# Designing a minibinder for an Enterococcus DALR domain protein

The target is a DALR anticodon-binding domain-containing protein from Enterococcus, possibly just one domain of it.

Target sequence: LNEGQAEVVEFVKARLRQLLMTKNVCHDIIDAVVSAEQADLSKLFASANILKSRFEDQDFKPSMEALTRVINLAKKGQELLGDTEEGIDPSLFENKAEKELYQAVNDLSEAFATRTIAENYEALVNLRPLIDAYFNETMVMVEDEKVKQNRLKQLMQIAKMALSIASLDLLIVK

Starting binder, 67 residues: LEQFRPFFPNPSAEFIEEFRQIVEQTEAEVEGYRRRGEAGTPDGRRLARILRTLRLMYRYLLRKAAQ

Folding the sequences together gives this model.
């Protein structure tokens, strides 16, 4: 990007912020969308539009809480493992929730590049029942290092896809 | 115009309409500066420069939509 193009991108982001404010979108949602350092304006608007259309849904807050819990643990995984290319080892799973989440995430991941931003958002939100079951049956930060790292890798995969939609880690969820 | 391709790799019709509205709003703001005699100020000149680029981007988007 040259300086003139960068100035226009920031101008468009400012106008998008104003538009979202007039639609009563919460400031943390606006920040999640416009804070990304990218020049793809069509992606920026697609992320804004899906969040704008969903933020008042009854299930929005619990869905973001589930994804944010994954993202926060994935940050610990990033600190411990860095950018690893090691795969997830299903032989280390200890419960049914781990196996079911793994399968659903694999299916989601294979189609992720071919779906729209809106479709990927919905697919991630639809993981919520499996994410909830996962955390009900699974402790991530266990003493067995291989099991702990394997669980963190699964969460890091989900987090990477979620963060590609918007900086969802900026959302204030309780 | 092809220099704008990285900003709009896959623009939808909905996005193009939203972008048109930003252009229209910016046009009104530039006209406001002109009516107040403020077009020559640093802010007025900056907004006019931004508008020129936005119009070129919009022309690119219309050309892509016609293909």
């Amino acid at each position: 990007l040259n300086e003139g193009q960068a100035e226009v991108v920031e101008f468009v982001k400012a106008r998008l912020r104003q538009l979202l404010m007039t639609k009563n979108v919460c400031h943390d949602i606006i920040d999640a969308v416009v804070s990304a350092e990218q020049a793809d304006l069509s992606k920026l608007f697609a992320s804004a539009n899906i969040l704008k259309s969903r933020f008042e849904d009854q299930d929005f807050k619990p869905s973001m809480e589930a994804l944010t819990r994954v993202i926060n643990l994935a940050k610990k995984g990033q600190e411990l493992l860095g950018d690893t290319e090691e795969g997830i080892d299903p032989s280390l799973f200890e419960n049914k929730a781990e196996k079911e989440l793994y399968q659903a995430v694999n299916d989601l991941s294979e189609a992720f590049a071919t779906r729209t931003i809106a479709e990927n958002y919905e697919a991630l939100v639809n993981l919520r029942p499996l994410i909830d079951a996962y955390f009900n049956e699974t402790m991530v930060m266990v003493e067995d290092e291989k099991v702990k790292q394997n669980r963190l890798k699964q969460l890091m995969q989900i987090a990477k896809m979620a963060l590609s939609i918007a900086s969802l880690d900026l959302l204030i969820v309780k | 115009l092809e220099q704008f391709r990285p900003f709009f790799p896959n623009p939808s019709a909905e996005f193009i309409e939203e972008f048109r509205q930003i252009v229209e709003q910016t046009e009104a703001e530039v006209e406001g500066y002109r009516r107040r005699g403020e077009a020559g100020t640093p802010d007025g000149r900056r907004l006019a420069r931004i508008l020129r680029t936005l119009r070129l981007m919009y022309r690119y988007l219309l050309r892509k939509a016609a293909q």

The target's site is mostly helical, combining hydrophobic V8, F11, L41 and F45 with charged E7 and R15 and a loop containing D40. All structures and binding outcomes here come from computation, not measurement.

Each round changes the binder and compares it with the parent, the best design so far.

## Round 1

Problem: What does F4L do in the binder's first helix?

Solution: Predicted binding is essentially unchanged, so the parent stays. Binder F4 has no consistent target contact, and leucine only grazes target Q5. The position seems peripheral.

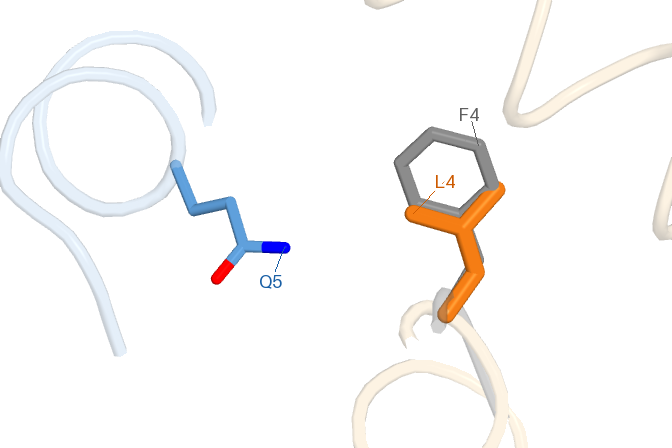
F4L near target Q5, with the old side chain gray, the new one orange and target residues blue. These views use one predicted model apiece and draw its polar contacts as dashes; the text goes by what most predictions agree on, which may be fewer bonds.

## Round 2

Problem: How does P9S, in the loop after that helix, fare?

Solution: The modelled interface improves, and P9S enters the parent. Proline simply rests against target D40. Serine hydrogen-bonds to D40 and also makes backbone hydrogen bonds to D40 and S42. Binder F7 and N10 gain backbone bonds to target S42, although binder E18 loses its bond to target N49. Serine has a hydroxyl and a backbone NH, both absent from proline, which probably suit this polar edge.

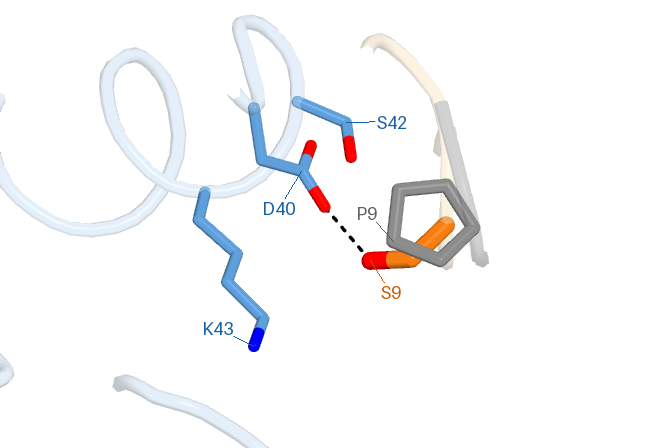
P9S with target D40, S42 and K43.

## Round 3

Problem: What follows from F7H in the first helix and I50T in the third?

Solution: The pair is predicted to be harmless but no better, and is not kept. Histidine loses the phenylalanine's contact with target V9, but hydrogen-bonds to Q5 and the A39 backbone while retaining backbone bonds to L41 and S42. Threonine stays against target F11 and leaves E7. New polar bonds may offset the lost packing.

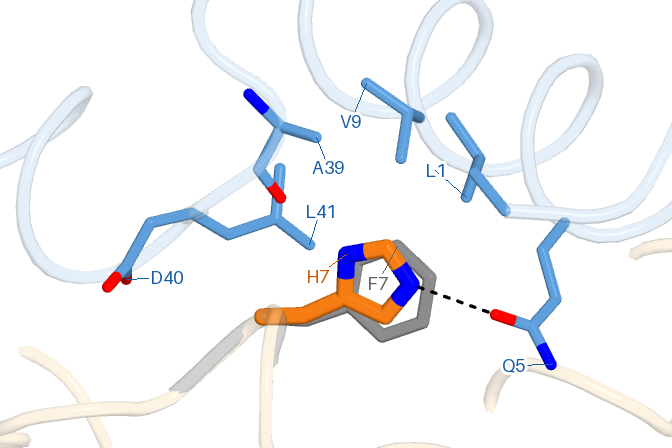
F7H with target L1, Q5, V9, A39, D40 and L41.

## Round 4

Problem: What happens when F7I accompanies F15L in the second helix?

Solution: The model shows neither gain nor loss, and the parent stands. Binder I7 trades target Q5 and A39 for L41, preserving its backbone bonds. Binder L15 leaves target L41 but still meets S42 and F45. Aliphatic side chains apparently can replace these rings, at least together.

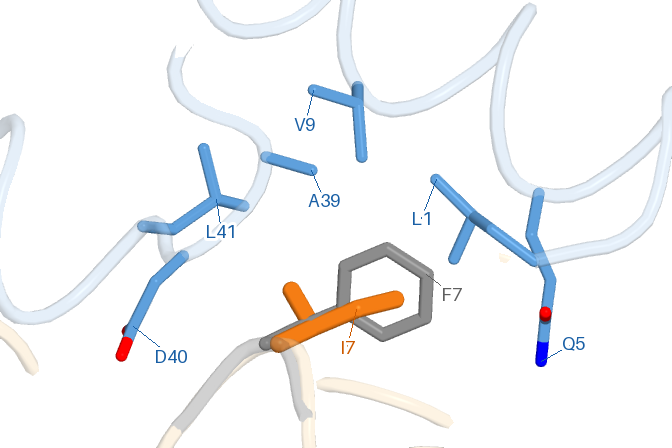
F7I with target L1, Q5, V9, A39, D40 and L41.

## Round 5

Problem: What comes of N10G in the loop and E18A in the second helix?

Solution: This is a better predicted binder, and both changes carry forward. The contacts do not explain why: binder position 10 keeps its backbone hydrogen bond to target S42, and position 18 still touches target F45. Glycine may ease the loop's turn, or alanine may suit the aromatic surface better than a charge does. Neither can be credited alone.

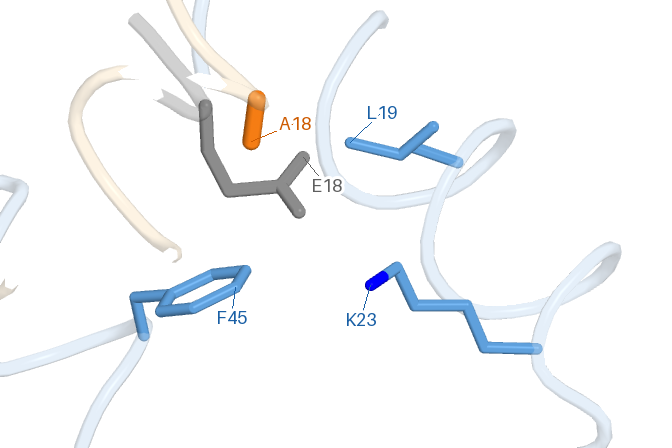
E18A with target L19, K23 and F45.

## Round 6

Problem: How do I22V in the second helix and M57Q in the third affect the design?

Solution: They bring a predicted loss and are dropped. The shorter valine keeps target R15 but loses L16, while glutamine gives up methionine's contact with target V8. Binder F7 also loses its backbone bond to target S42. Reduced hydrophobic coverage is a plausible cause, at either position or both.

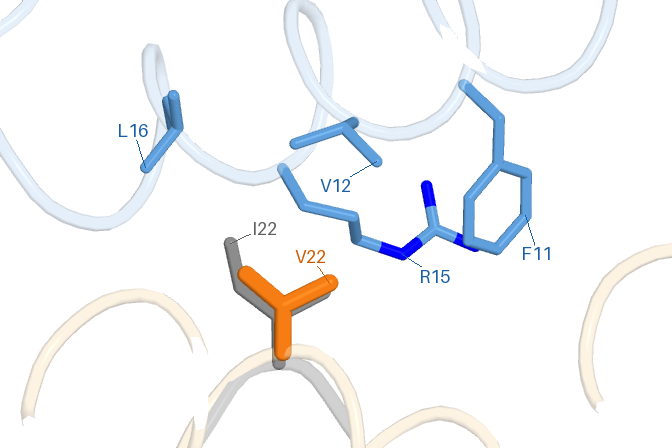
I22V with target F11, V12, R15 and L16.

## Round 7

Problem: What is the effect of A18L?

Solution: The design is less likely to bind, by the model, so alanine stays. Leucine reaches target L16 and L19 as well as F45, while binder I22 shifts from L16 to L19. The extra bulk may disturb its neighbour's fit. More contacts need not mean a better interface.

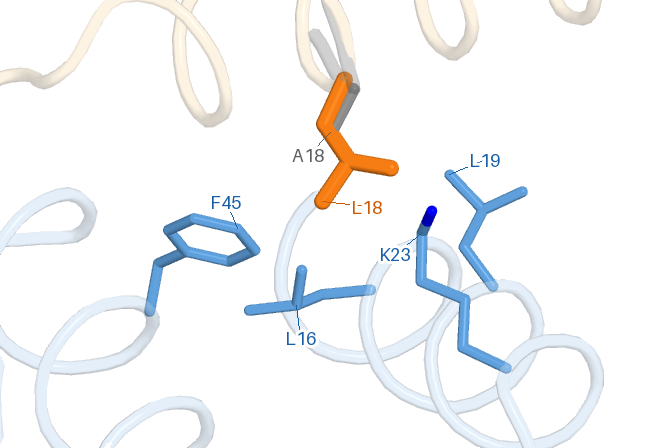
A18L with target L16, L19, K23 and F45.

## Round 8

Problem: What does E29Q do in the second helix?

Solution: The prediction holds level, and the parent keeps glutamate. Its salt bridge to target R15 becomes a hydrogen bond from glutamine, suggesting that a neutral polar partner is enough.

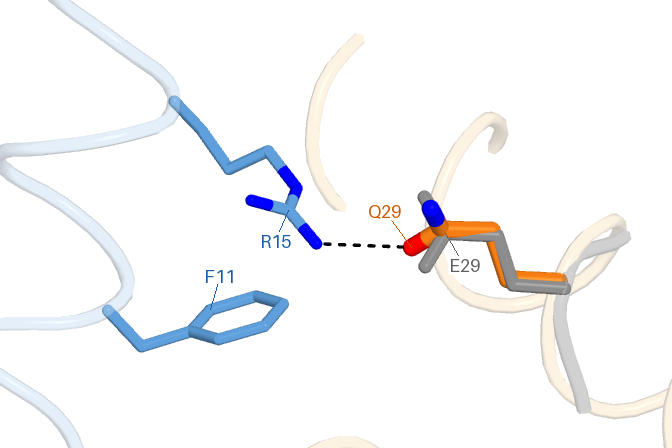
E29Q with target F11 and R15.

## Round 9

Problem: How does F8H in the loop fare alongside E14Y in the second helix?

Solution: The modelled interface deteriorates, and neither is kept. Histidine loses the phenylalanine's contact with target L41. Tyrosine stays on target F45 and reaches N49 and K52, but forfeits the salt bridge that the parent's E14 makes with target K23. Binder F7 also leaves target L1, Q5 and V9. Any of these losses could contribute.

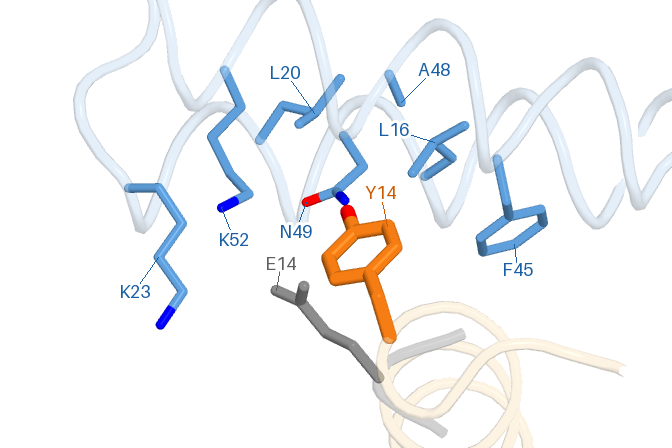
E14Y with target L16, L20, K23, F45, A48, N49 and K52.

## Round 10

Problem: What results from T26Y in the second helix and T53M in the third?

Solution: The predicted loss is large, and the parent remains. Binder T26 sits against target F11, whereas tyrosine merely brushes R15. Binder T53 meets target V8, whereas methionine finds no lasting partner. Binder F7 and I22 lose contacts too. Perhaps one or both larger side chains cannot fit where the helices meet.

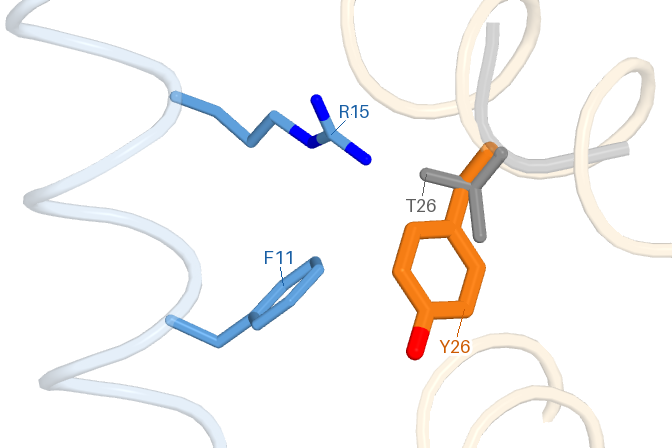
T26Y with target F11 and R15.

## Round 11

Problem: What do F19A and T26P, both in the second helix, do?

Solution: They make a much poorer predicted binder and are discarded. Alanine loses the phenylalanine's contact with target V12, and binder I22 leaves target L16. Proline still touches target F11, but cannot donate a helical backbone hydrogen bond. A cavity, a distorted helix or both could be responsible.

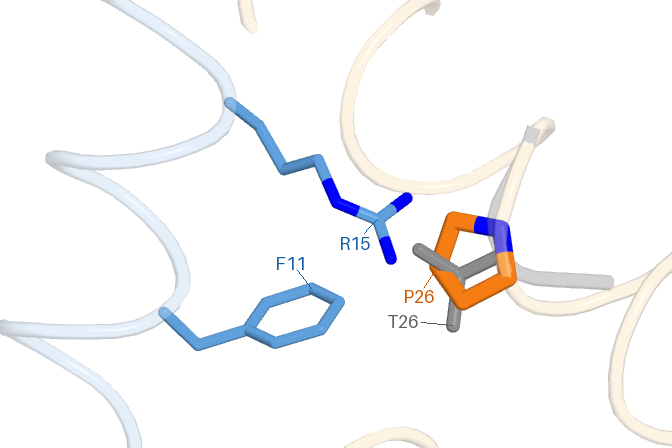
T26P with target F11 and R15.

## Round 12

Problem: How does F15Y compare with the parent?

Solution: It is predicted to be harmful, so phenylalanine stays. Tyrosine touches the same target residues, L41, S42 and F45, but binder G10 loses its backbone bond to target S42 and binder F7 leaves target A39. The added hydroxyl may fit poorly here and nudge the loop, consistent with nonpolar leucine being tolerated in round 4.

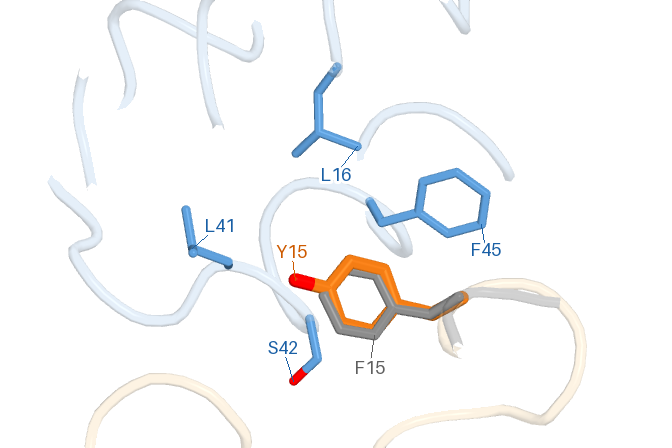
F15Y with target L16, L41, S42 and F45.

## Round 13

Problem: What happens with R46Y in the third helix?

Solution: Modelled binding is about the same, and the change is not adopted. Arginine's salt bridge to target E7 gives way to tyrosine lying against E7 and F11. Binder I50 gains target V8, while binder T26 loses target F11. The exchanges seem to balance.

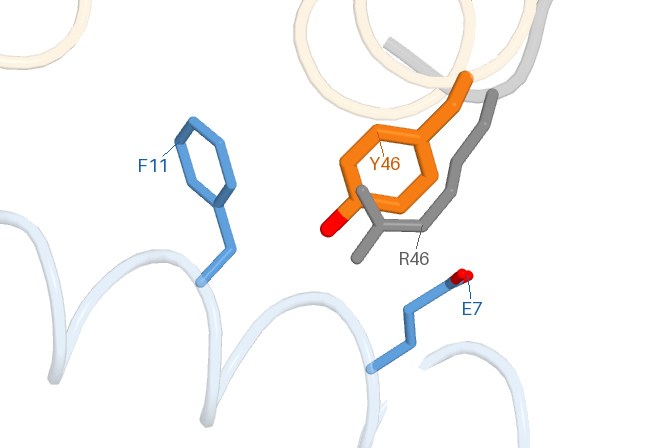
R46Y with target E7 and F11.

## Round 14

Problem: What is the outcome of E14K with F15D?

Solution: The modelled interface deteriorates sharply, and both are rejected. Lysine loses glutamate's salt bridge to target K23 and its contact with F45, only skimming N49. Aspartate retains target F45 but loses L41 and S42. Binder S9 and G10 lose their backbone bonds to target S42. Charge repulsion from target K23 and an acid in a hydrophobic spot are both plausible causes.

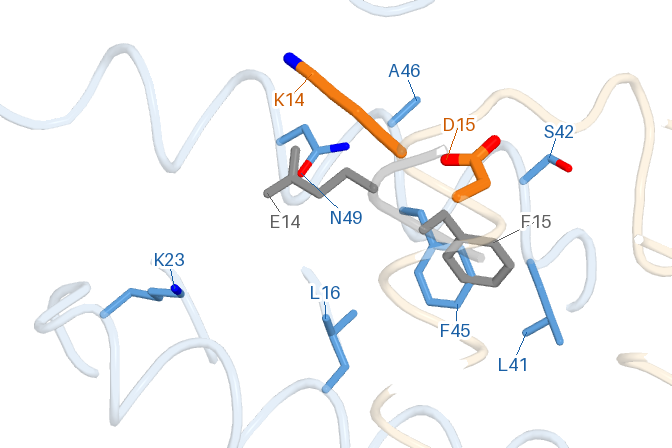
F15D and E14K with target L16, K23, L41, S42, F45, A46 and N49.

## Round 15

Problem: How do F19I in the second helix and L47A in the third perform?

Solution: The result is a poorer predicted binder, leaving the parent in place. Isoleucine hardly reaches target V12, which phenylalanine contacts, and alanine loses leucine's contact with target F11. Either shortening may leave a hydrophobic gap.

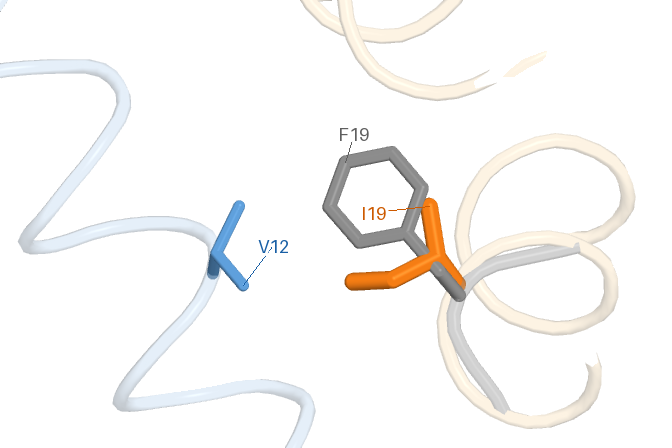
F19I with target V12.

## Round 16

Problem: What does T41S do in the loop before the third helix?

Solution: It is predicted to be harmless, with no benefit, and is not retained. Neither side chain makes a persistent target contact, which probably explains the indifference.

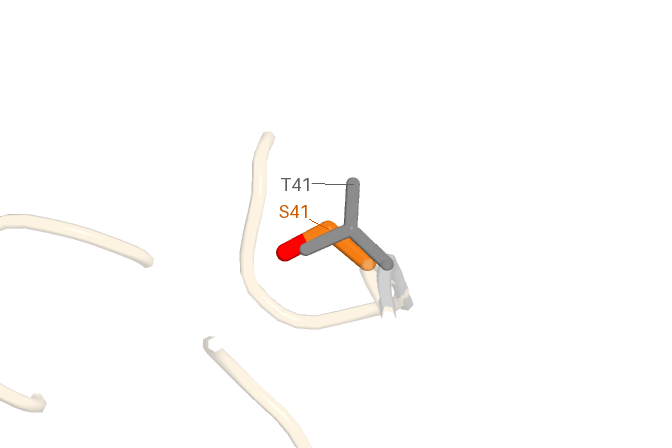
T41S, with no target residue close enough to be drawn.

## Round 17

Problem: What follows from P6V in the first helix together with F15Q?

Solution: The design is far less likely to bind, by the model, and the parent stays. Binder position 6 remains marginal: proline grazes target D40, and valine grazes L1, A39 and D40. Glutamine hydrogen-bonds to target S42 and keeps F45 but loses L41, while binder E14 leaves target F45. Valine's share is unknown, but the result fits the other polar replacements at position 15.

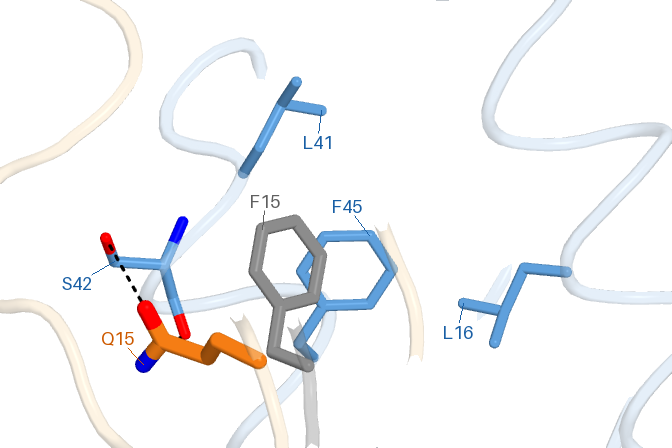
F15Q with target L16, L41, S42 and F45.

## What the target wants

The best design comes from round 5 and carries P9S, N10G and E18A. It is a far better predicted binder than the start, with a confidently modelled interface.

Final sequence: LEQFRPFFSGPSAEFIEAFRQIVEQTEAEVEGYRRRGEAGTPDGRRLARILRTLRLMYRYLLRKAAQ

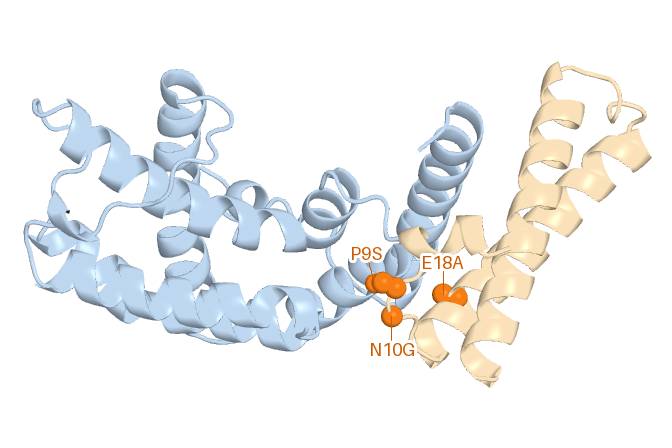
The final complex, with the target pale blue, the binder pale orange and side chains that differ from the start as orange spheres.

The predictions favor a binder loop that hydrogen-bonds to target D40, L41 and S42, through serine at position 9 and the backbone at 7 and 10. Position 7 accepts varied side chains in the pairs tried.

They also favor a nonpolar residue at binder position 15, against target S42 and F45, with a small alanine at 18. Further hydrophobic coverage comes from binder F8 on target L41, F19 on V12, I22 on L16, L47 on F11 and M57 on V8. Compact threonines at binder 26 and 53 meet target F11 and V8. Most of this evidence comes from paired changes, so individual contributions remain uncertain.

Among the salt bridges, binder E14 to target K23 appears worth keeping. Those from binder E29 to target R15 and binder R46 to target E7 seem replaceable by other contacts.

The predictions argue against polar or charged groups at binder position 15 and extra bulk at 18. More tentatively, they discourage enlarging 26 and 53, putting proline in the second helix, and shrinking the hydrophobic side chains at 19, 22 and 47.